The surface we set out to cover on YojE, a protein from Bacillaceae, was largely helical: a patch of leucines, isoleucines, valines and aromatic rings, with several glutamates among its polar neighbours. Our binder was a nanobody. Nothing here was measured in a laboratory; both the structures and the effects on binding were computed.

The target sequence: MKENVRQEELLDAYLSIWNNRKVTDGGGREVLSELIHRELLDENAHPRARKPVLEKFYLCIKRVLESSLSEEMKNAIVMAYITELERL

The starting nanobody: QLQLVESGGGLVQPGGSLRLSCEASGFTVRDYFMYWYRQAPGKQRELVAFILAGDLTFYADSVKGRFTISRDNAKNTVYLQMNSLRPEDTAIYYCVTLSARGRVVTFYWGKGTPVTVSS

Structure prediction before any mutation:
Amino acid sequence: MKENVRQEELLDAYLSIWNNRKVTDGGGREVLSELIHRELLDENAHPRARKPVLEKFYLCIKRVLESSLSEEMKNAIVMAYITELERL
Amino acid sequence: QLQLVESGGGLVQPGGSLRLSCEASGFTVRDYFMYWYRQAPGKQRELVAFILAGDLTFYADSVKGRFTISRDNAKNTVYLQMNSLRPEDTAIYYCVTLSARGRVVTFYWGKGTPVTVSS
Repeated sequence: MKENVRQEELLDAYLSIWNNRKVTDGGGREVLSELIHRELLDENAHPRARKPVLEKFYLCIKRVLESSLSEEMKNAIVMAYITELERL
Repeated sequence: QLQLVESGGGLVQPGGSLRLSCEASGFTVRDYFMYWYRQAPGKQRELVAFILAGDLTFYADSVKGRFTISRDNAKNTVYLQMNSLRPEDTAIYYCVTLSARGRVVTFYWGKGTPVTVSS
């Protein structure tokens, strides 16, 4: 439970920070993209425990669609995940 | 080797319906992510719908409520039921799947099936 909440909170925190602050490190416009990229590749997990990218994609999309987010926000986040999946 | 064959496109009047089929070979649609994309002349391709394992579905806002994606695992086929068709639905519709090997994702496209909605 706690680890699943932390993953959602981290994504939400980065989205909030993105919305309320100018990114200053030269890679700012790609911050959301990089978060999704790392999430799809399961880079925060131990290398031997990493889930396959398509399993991660399924789990991420399921979480977004089952959330209490507005339909507009769900659509936007799902499209961001699809965009990153196409770049892999 | 993955292959996707779309069918069911054609000419239809506004307000009409069509059912597109995508028959897959070389893999099992139950286990794969299956997408419908479309591309109108002179425009970028756009996502129409997808279906994931467990029949979790997603629809673009432009088709929500009018189109339904489904699959029949016994026939290894994915469908797109298109109702209340409009001229702006005119496009070539593509069945798409993907596979992953390690960190590399490859998208596989069918040849497409044309749909024309016109009086």

All three CDR loops met this surface, along with several framework residues. Each mutant was built from, and compared with, the best design so far, which we called the reference. Substitutions always refer to the nanobody.

## Mutant 1

R103Y/F107Y was far inferior by the score. In CDR3, Arg103 had rested against target Leu41, and Phe107 against target Leu85 and Glu86. The mutant could not be placed reliably, so the cause was uncertain: perhaps the lost charge, perhaps a new hydroxyl beside a leucine.

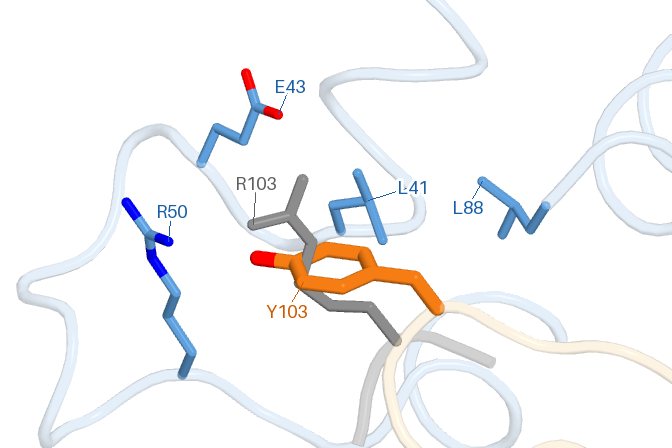
R103Y, with the old side chain gray, the new one orange, and target Leu41, Glu43, Arg50 and Leu88 blue. Here and below, any dashes link polar atoms that lie close in one sampled model; the discussion ignores those that don't recur across predictions.

## Mutant 2

L56F/R103F/F107N brought a large predicted loss. It altered the same CDR3 pair plus Leu56 of CDR2, which had lain against target Lys62 and Leu65. No dependable pose emerged. Asparagine would be a poor stand-in for a ring covering leucine, though any of the three could have been responsible.

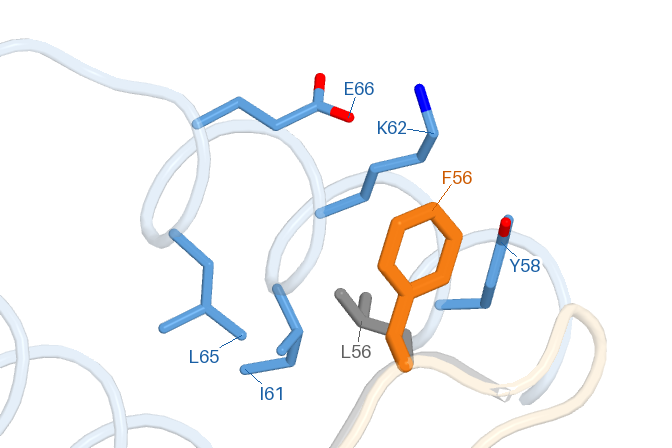
L56F, overlaid on the reference pose, near target Tyr58, Lys62 and Leu65.

## Mutant 3

F33L/F58Y scored as inferior. Phe33 in CDR1 had covered target Leu54, Phe57 and Tyr58, while Phe58 in CDR2 had met target Asn75 and Val78. The new contacts were uncertain, but leucine offers less surface than a ring, and tyrosine adds a hydroxyl that needs water or a partner.

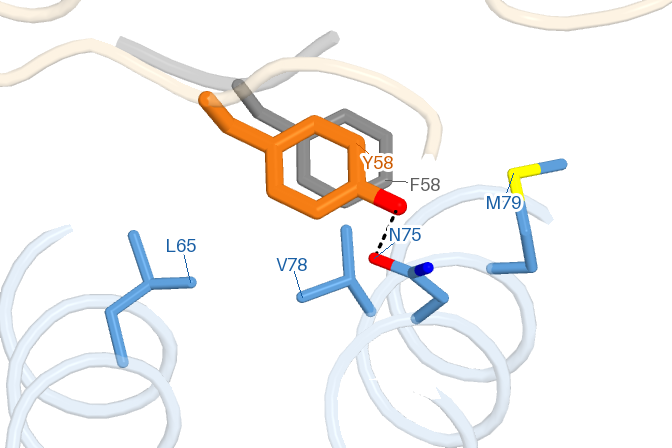
F58Y among target Leu65, Asn75, Val78 and Met79.

## Mutant 4

With A53L/G54E/L98A, the predicted loss was large. In CDR2, Ala53 had only grazed target Tyr58, and Gly54 had no lasting contact; Leu98 in CDR3 had bridged target Leu54 and Leu85. Without a trustworthy pose, we could only suspect that alanine left a gap or that the larger residues strained CDR2.

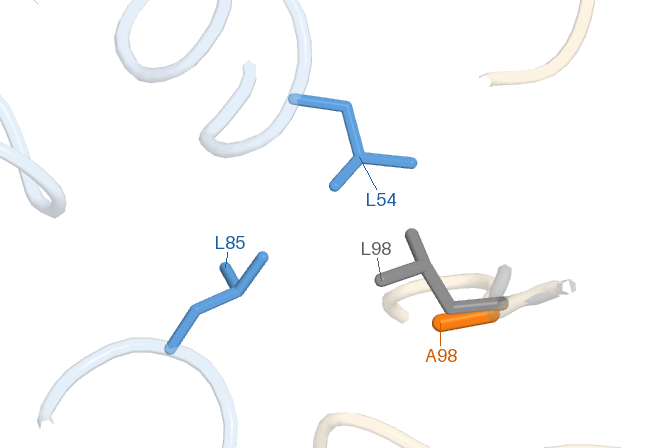
L98A, overlaid on the reference pose, with target Leu54 and Leu85.

## Mutant 5

F33W/F58W/V105A was also much inferior by the score. Two interface rings grew, while CDR3's Val105, formerly against target Leu85 and Leu88, shrank. Crowding in one place and lost packing in another were plausible, although the complex was too uncertain to show either.

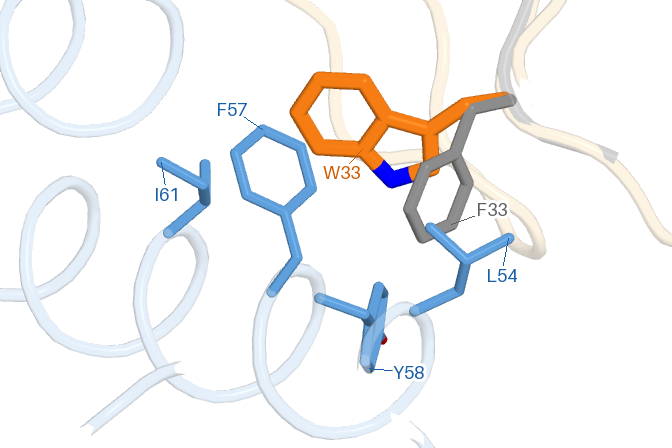
F33W, overlaid on the reference pose, with target Leu54, Phe57, Tyr58 and Ile61.

## Mutant 6

F58Y/L98I/G102I produced a large predicted loss and no reliable placement. Tyrosine again replaced the ring beside target Val78, isoleucine reshaped the bridge between target Leu54 and Leu85, and Gly102, which had brushed target Val53, became bulky. Losing that glycine may have restricted CDR3, but its effect was not isolated.

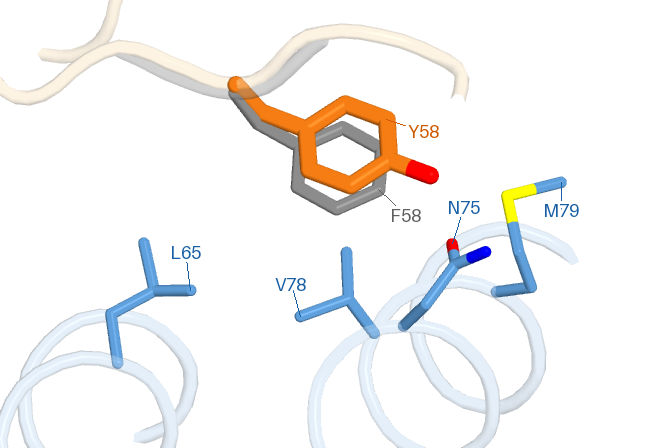
F58Y, overlaid on the reference pose, beside target Asn75, Val78 and Met79.

## Mutant 7

S99T/V104S left the score essentially unchanged. In CDR3, threonine at 99 skimmed target Leu54 just as serine had, and neither residue at 104 held a steady contact. Binder Val105 lost its packing against target Leu85 at no evident net cost. Both substitutions seemed tolerated, but the starting design remained the reference.

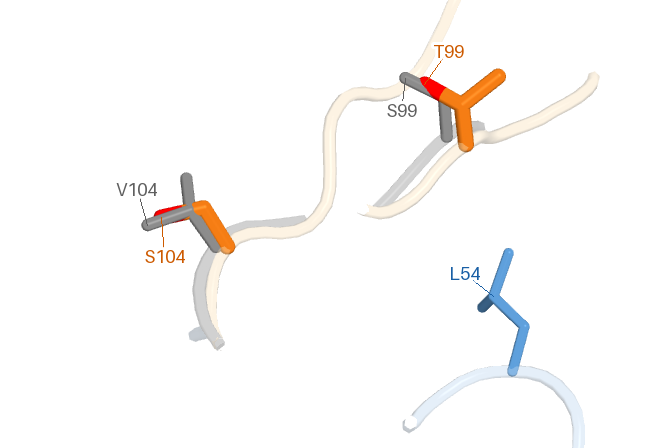
S99T/V104S with target Leu54.

## Mutant 8

T57S/S99N gave a predicted loss. Binder Thr57 and Ser99 had made only glancing contact with target Leu65 and Leu54, respectively, and the mutant's pose was unresolved. The contacts did not explain this result.

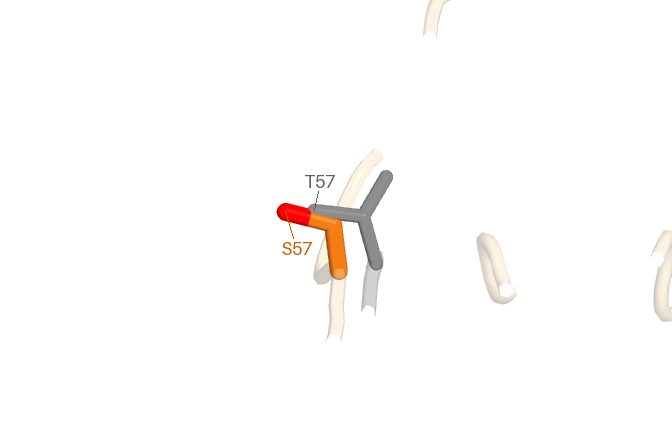
T57S, with no target residue near enough to draw.

## Mutant 9

F50M/R103I scored as far inferior. Phe50 in CDR2 had sat on a hydrophobic cluster of target Ile61, Val78 and Ile82, which flexible methionine might cover less well than a flat ring. However, binder Arg103 was removed too, and there was no credible pose to inspect.

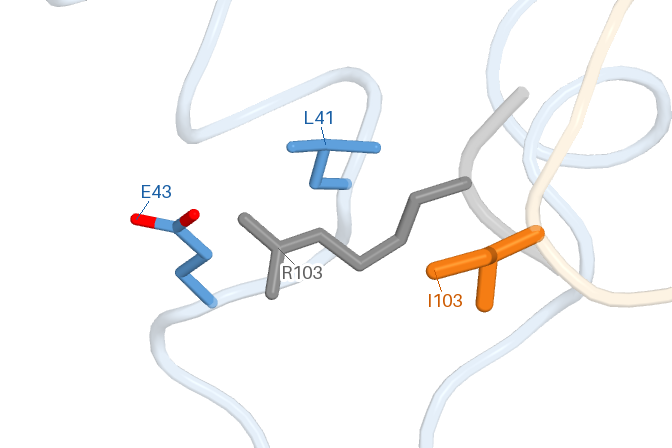
R103I, overlaid on the reference pose, near target Leu41 and Glu43.

## Mutant 10

L98V/S99T/V104R gave a predicted gain and became the reference, carrying all three substitutions forward. Val98 kept contact with target Leu54 but gave up Leu85, Thr99 still skimmed target Leu54, and Arg104 just reached target Leu88. Framework Leu47 also gained packing against target Ile82.

S99T had already appeared in a neutral mutant, which hinted that the other two mattered more. Perhaps the shorter valine let the surfaces settle differently while keeping a hydrophobic contact, but no substitution could be credited alone.

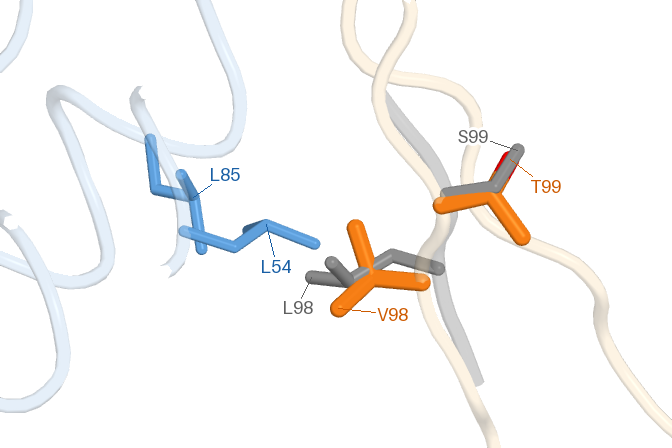
L98V/S99T with target Leu54 and Leu85.

## Mutant 11

V98A/V105A was far inferior to the new reference by the score. Ala98 still met target Leu54, but Ala105 held only target Leu85, letting go of Leu88. Binder Ala53, which in this reference packed against target Tyr58, lost that contact. Alanine apparently offered too little surface for these leucines at one or both positions.

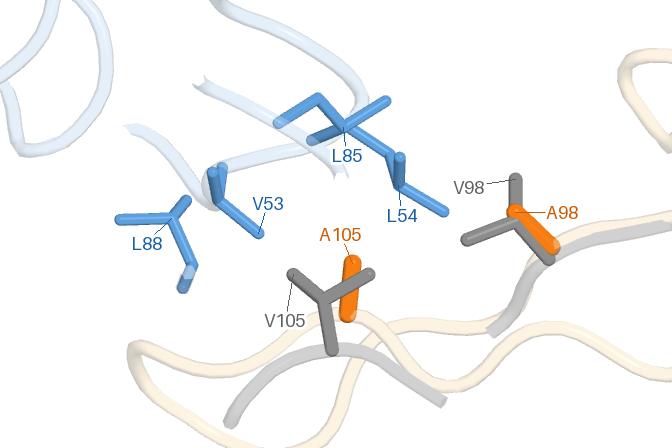
V98A/V105A with target Val53, Leu54, Leu85 and Leu88.

## Mutant 12

For F33N/A53P/V98N, a large loss was predicted. Binder Phe33 and Val98 had shared target Leu54, and Ala53 had leaned on target Tyr58. The mutant had no convincing pose. Two polar amides probably suited this greasy patch poorly, and proline may have constrained CDR2.

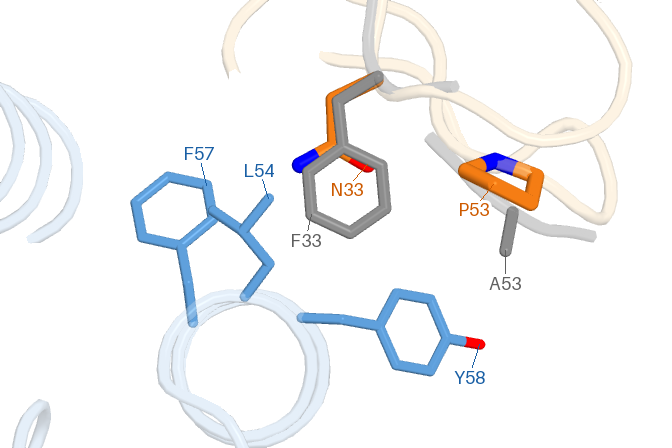
F33N/A53P, overlaid on the reference pose, with target Leu54, Phe57 and Tyr58.

## Mutant 13

A53L/R103Y came out much inferior by the score. What became of the old contacts with target Tyr58 and Leu41 could not be modelled reliably. Every replacement of binder Arg103 had now accompanied a large predicted loss, suggesting that a long, positive side chain suited the area around target Leu41 and Glu43, though it was never changed alone.

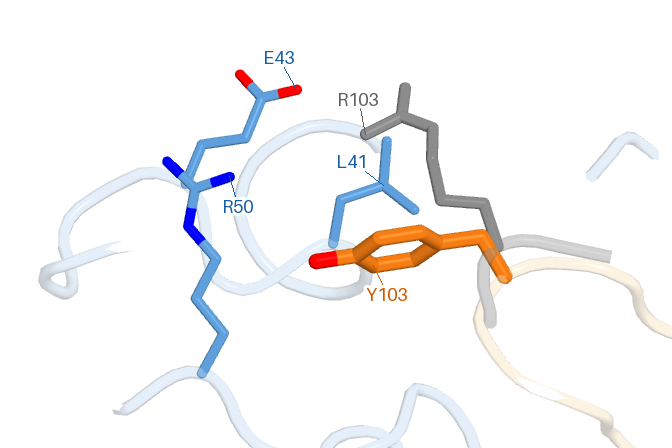
R103Y near target Leu41, Glu43 and Arg50.

## Mutant 14

L56M/F58L/V105Y led to a predicted loss. Met56 kept target Leu65 but exchanged Tyr58 and Lys62 for Glu66. Leu58 kept target Asn75 and Val78, trading Met79 for Leu65 and Lys74. Tyr105 retained target Leu85 and Leu88, adding target Val53 and a hydrogen bond to the Leu85 backbone.

The whole nanobody shifted, however. Its Tyr35 and Leu52 gained packing, but its Tyr37 lost a hydrogen bond to target Glu86, its Ala53 and Arg103 left target Tyr58 and Leu41, and its Asp61 approached the like-charged target Glu72. Those costs plausibly outweighed the new contacts.

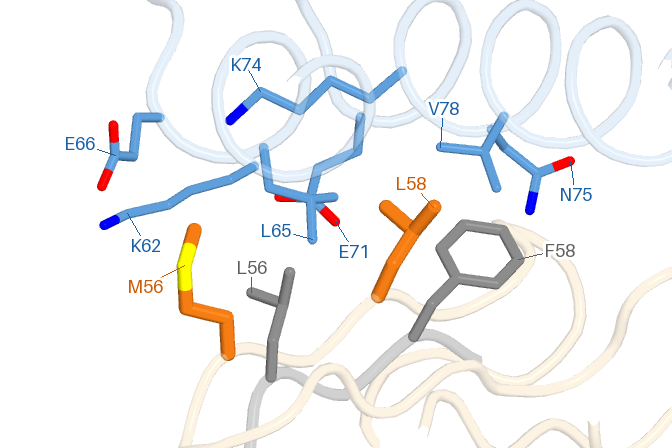
L56M/F58L with target Lys62, Leu65, Glu66, Lys74, Asn75 and Val78.

## Mutant 15

A53R/T57V was superior by the score, and both substitutions entered the reference. Arg53 preserved alanine's packing against target Tyr58 and added a salt bridge to target Glu55. Val57, like threonine, only brushed target Leu65, while binder Tyr35 gained contact with target Ile82.

Arginine can lay its hydrocarbon stem along a ring while its charged tip reaches an acid. That was an attractive explanation, although a contribution from valine could not be excluded.

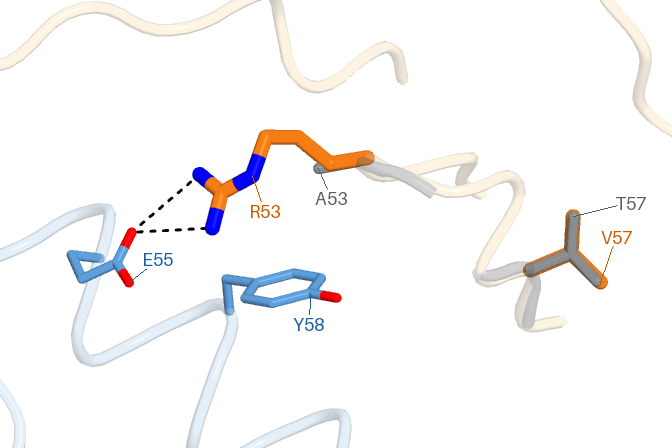
A53R/T57V with target Glu55 and Tyr58.

## Mutant 16

R53P/F58N ended in a large predicted loss. Pro53 still touched target Tyr58, but the salt bridge was gone. Asn58 hydrogen-bonded to target Asn75, where the ring had covered Asn75, Val78 and Met79. Binder Tyr35, Leu52 and Leu56 each lost a contact too. One hydrogen bond seemed poor compensation for a charge pair and so much packing.

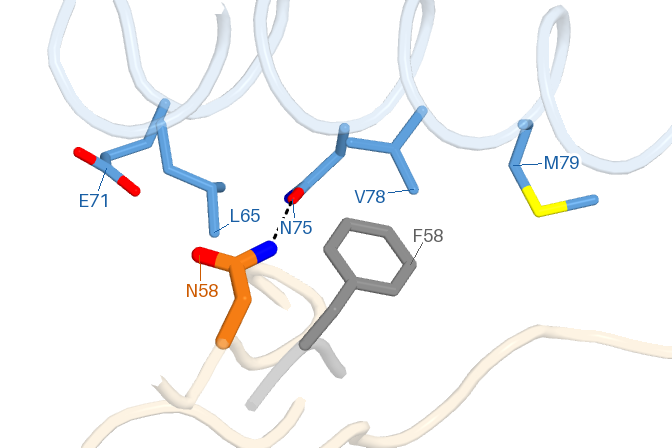
F58N beside target Asn75, Val78 and Met79.

## What this target wanted

The best design was mutant 15, carrying A53R/T57V/L98V/S99T/V104R. It was far superior to the start by the score, and its interface was predicted with moderate confidence.

Its sequence: QLQLVESGGGLVQPGGSLRLSCEASGFTVRDYFMYWYRQAPGKQRELVAFILRGDLVFYADSVKGRFTISRDNAKNTVYLQMNSLRPEDTAIYYCVTVTARGRRVTFYWGKGTPVTVSS

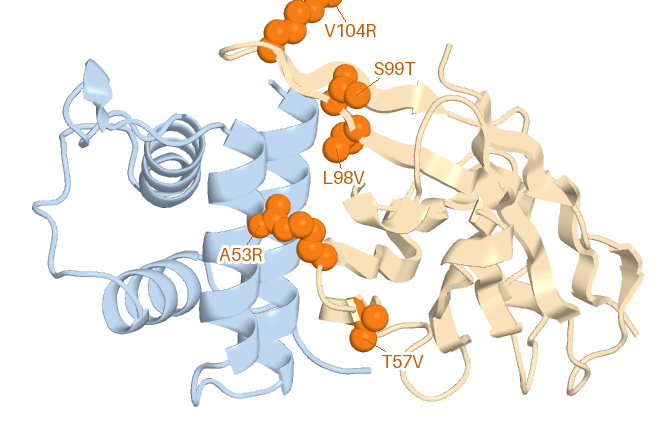
The final complex, with the target pale blue, the binder pale orange, and side chains that differ from the start as orange spheres.

The predictions favored a broad hydrophobic centre. Binder Phe33, Phe50 and Phe58, supported by Leu47, Leu52 and Leu56, covered target Leu54, Phe57, Tyr58, Ile61, Val78, Met79 and Ile82. In CDR3, they favored valine at 98 against target Leu54, valine at 105 against target Leu85 and Leu88, and phenylalanine at 107 against target Leu85.

Around that centre, they favored partners for the target's glutamates: binder Arg53, Lys64 and Arg103 formed modelled salt bridges with target Glu55, Glu71 and Glu43, respectively, and binder Tyr37 hydrogen-bonded to target Glu86.

They disfavored mutants that resized the central rings or made them polar, trimmed both CDR3 valines to alanine, put proline at 53, removed Arg103, or gained local contacts while displacing the nanobody. Because substitutions always came in groups, these preferences were firmer for the combinations than for any single position.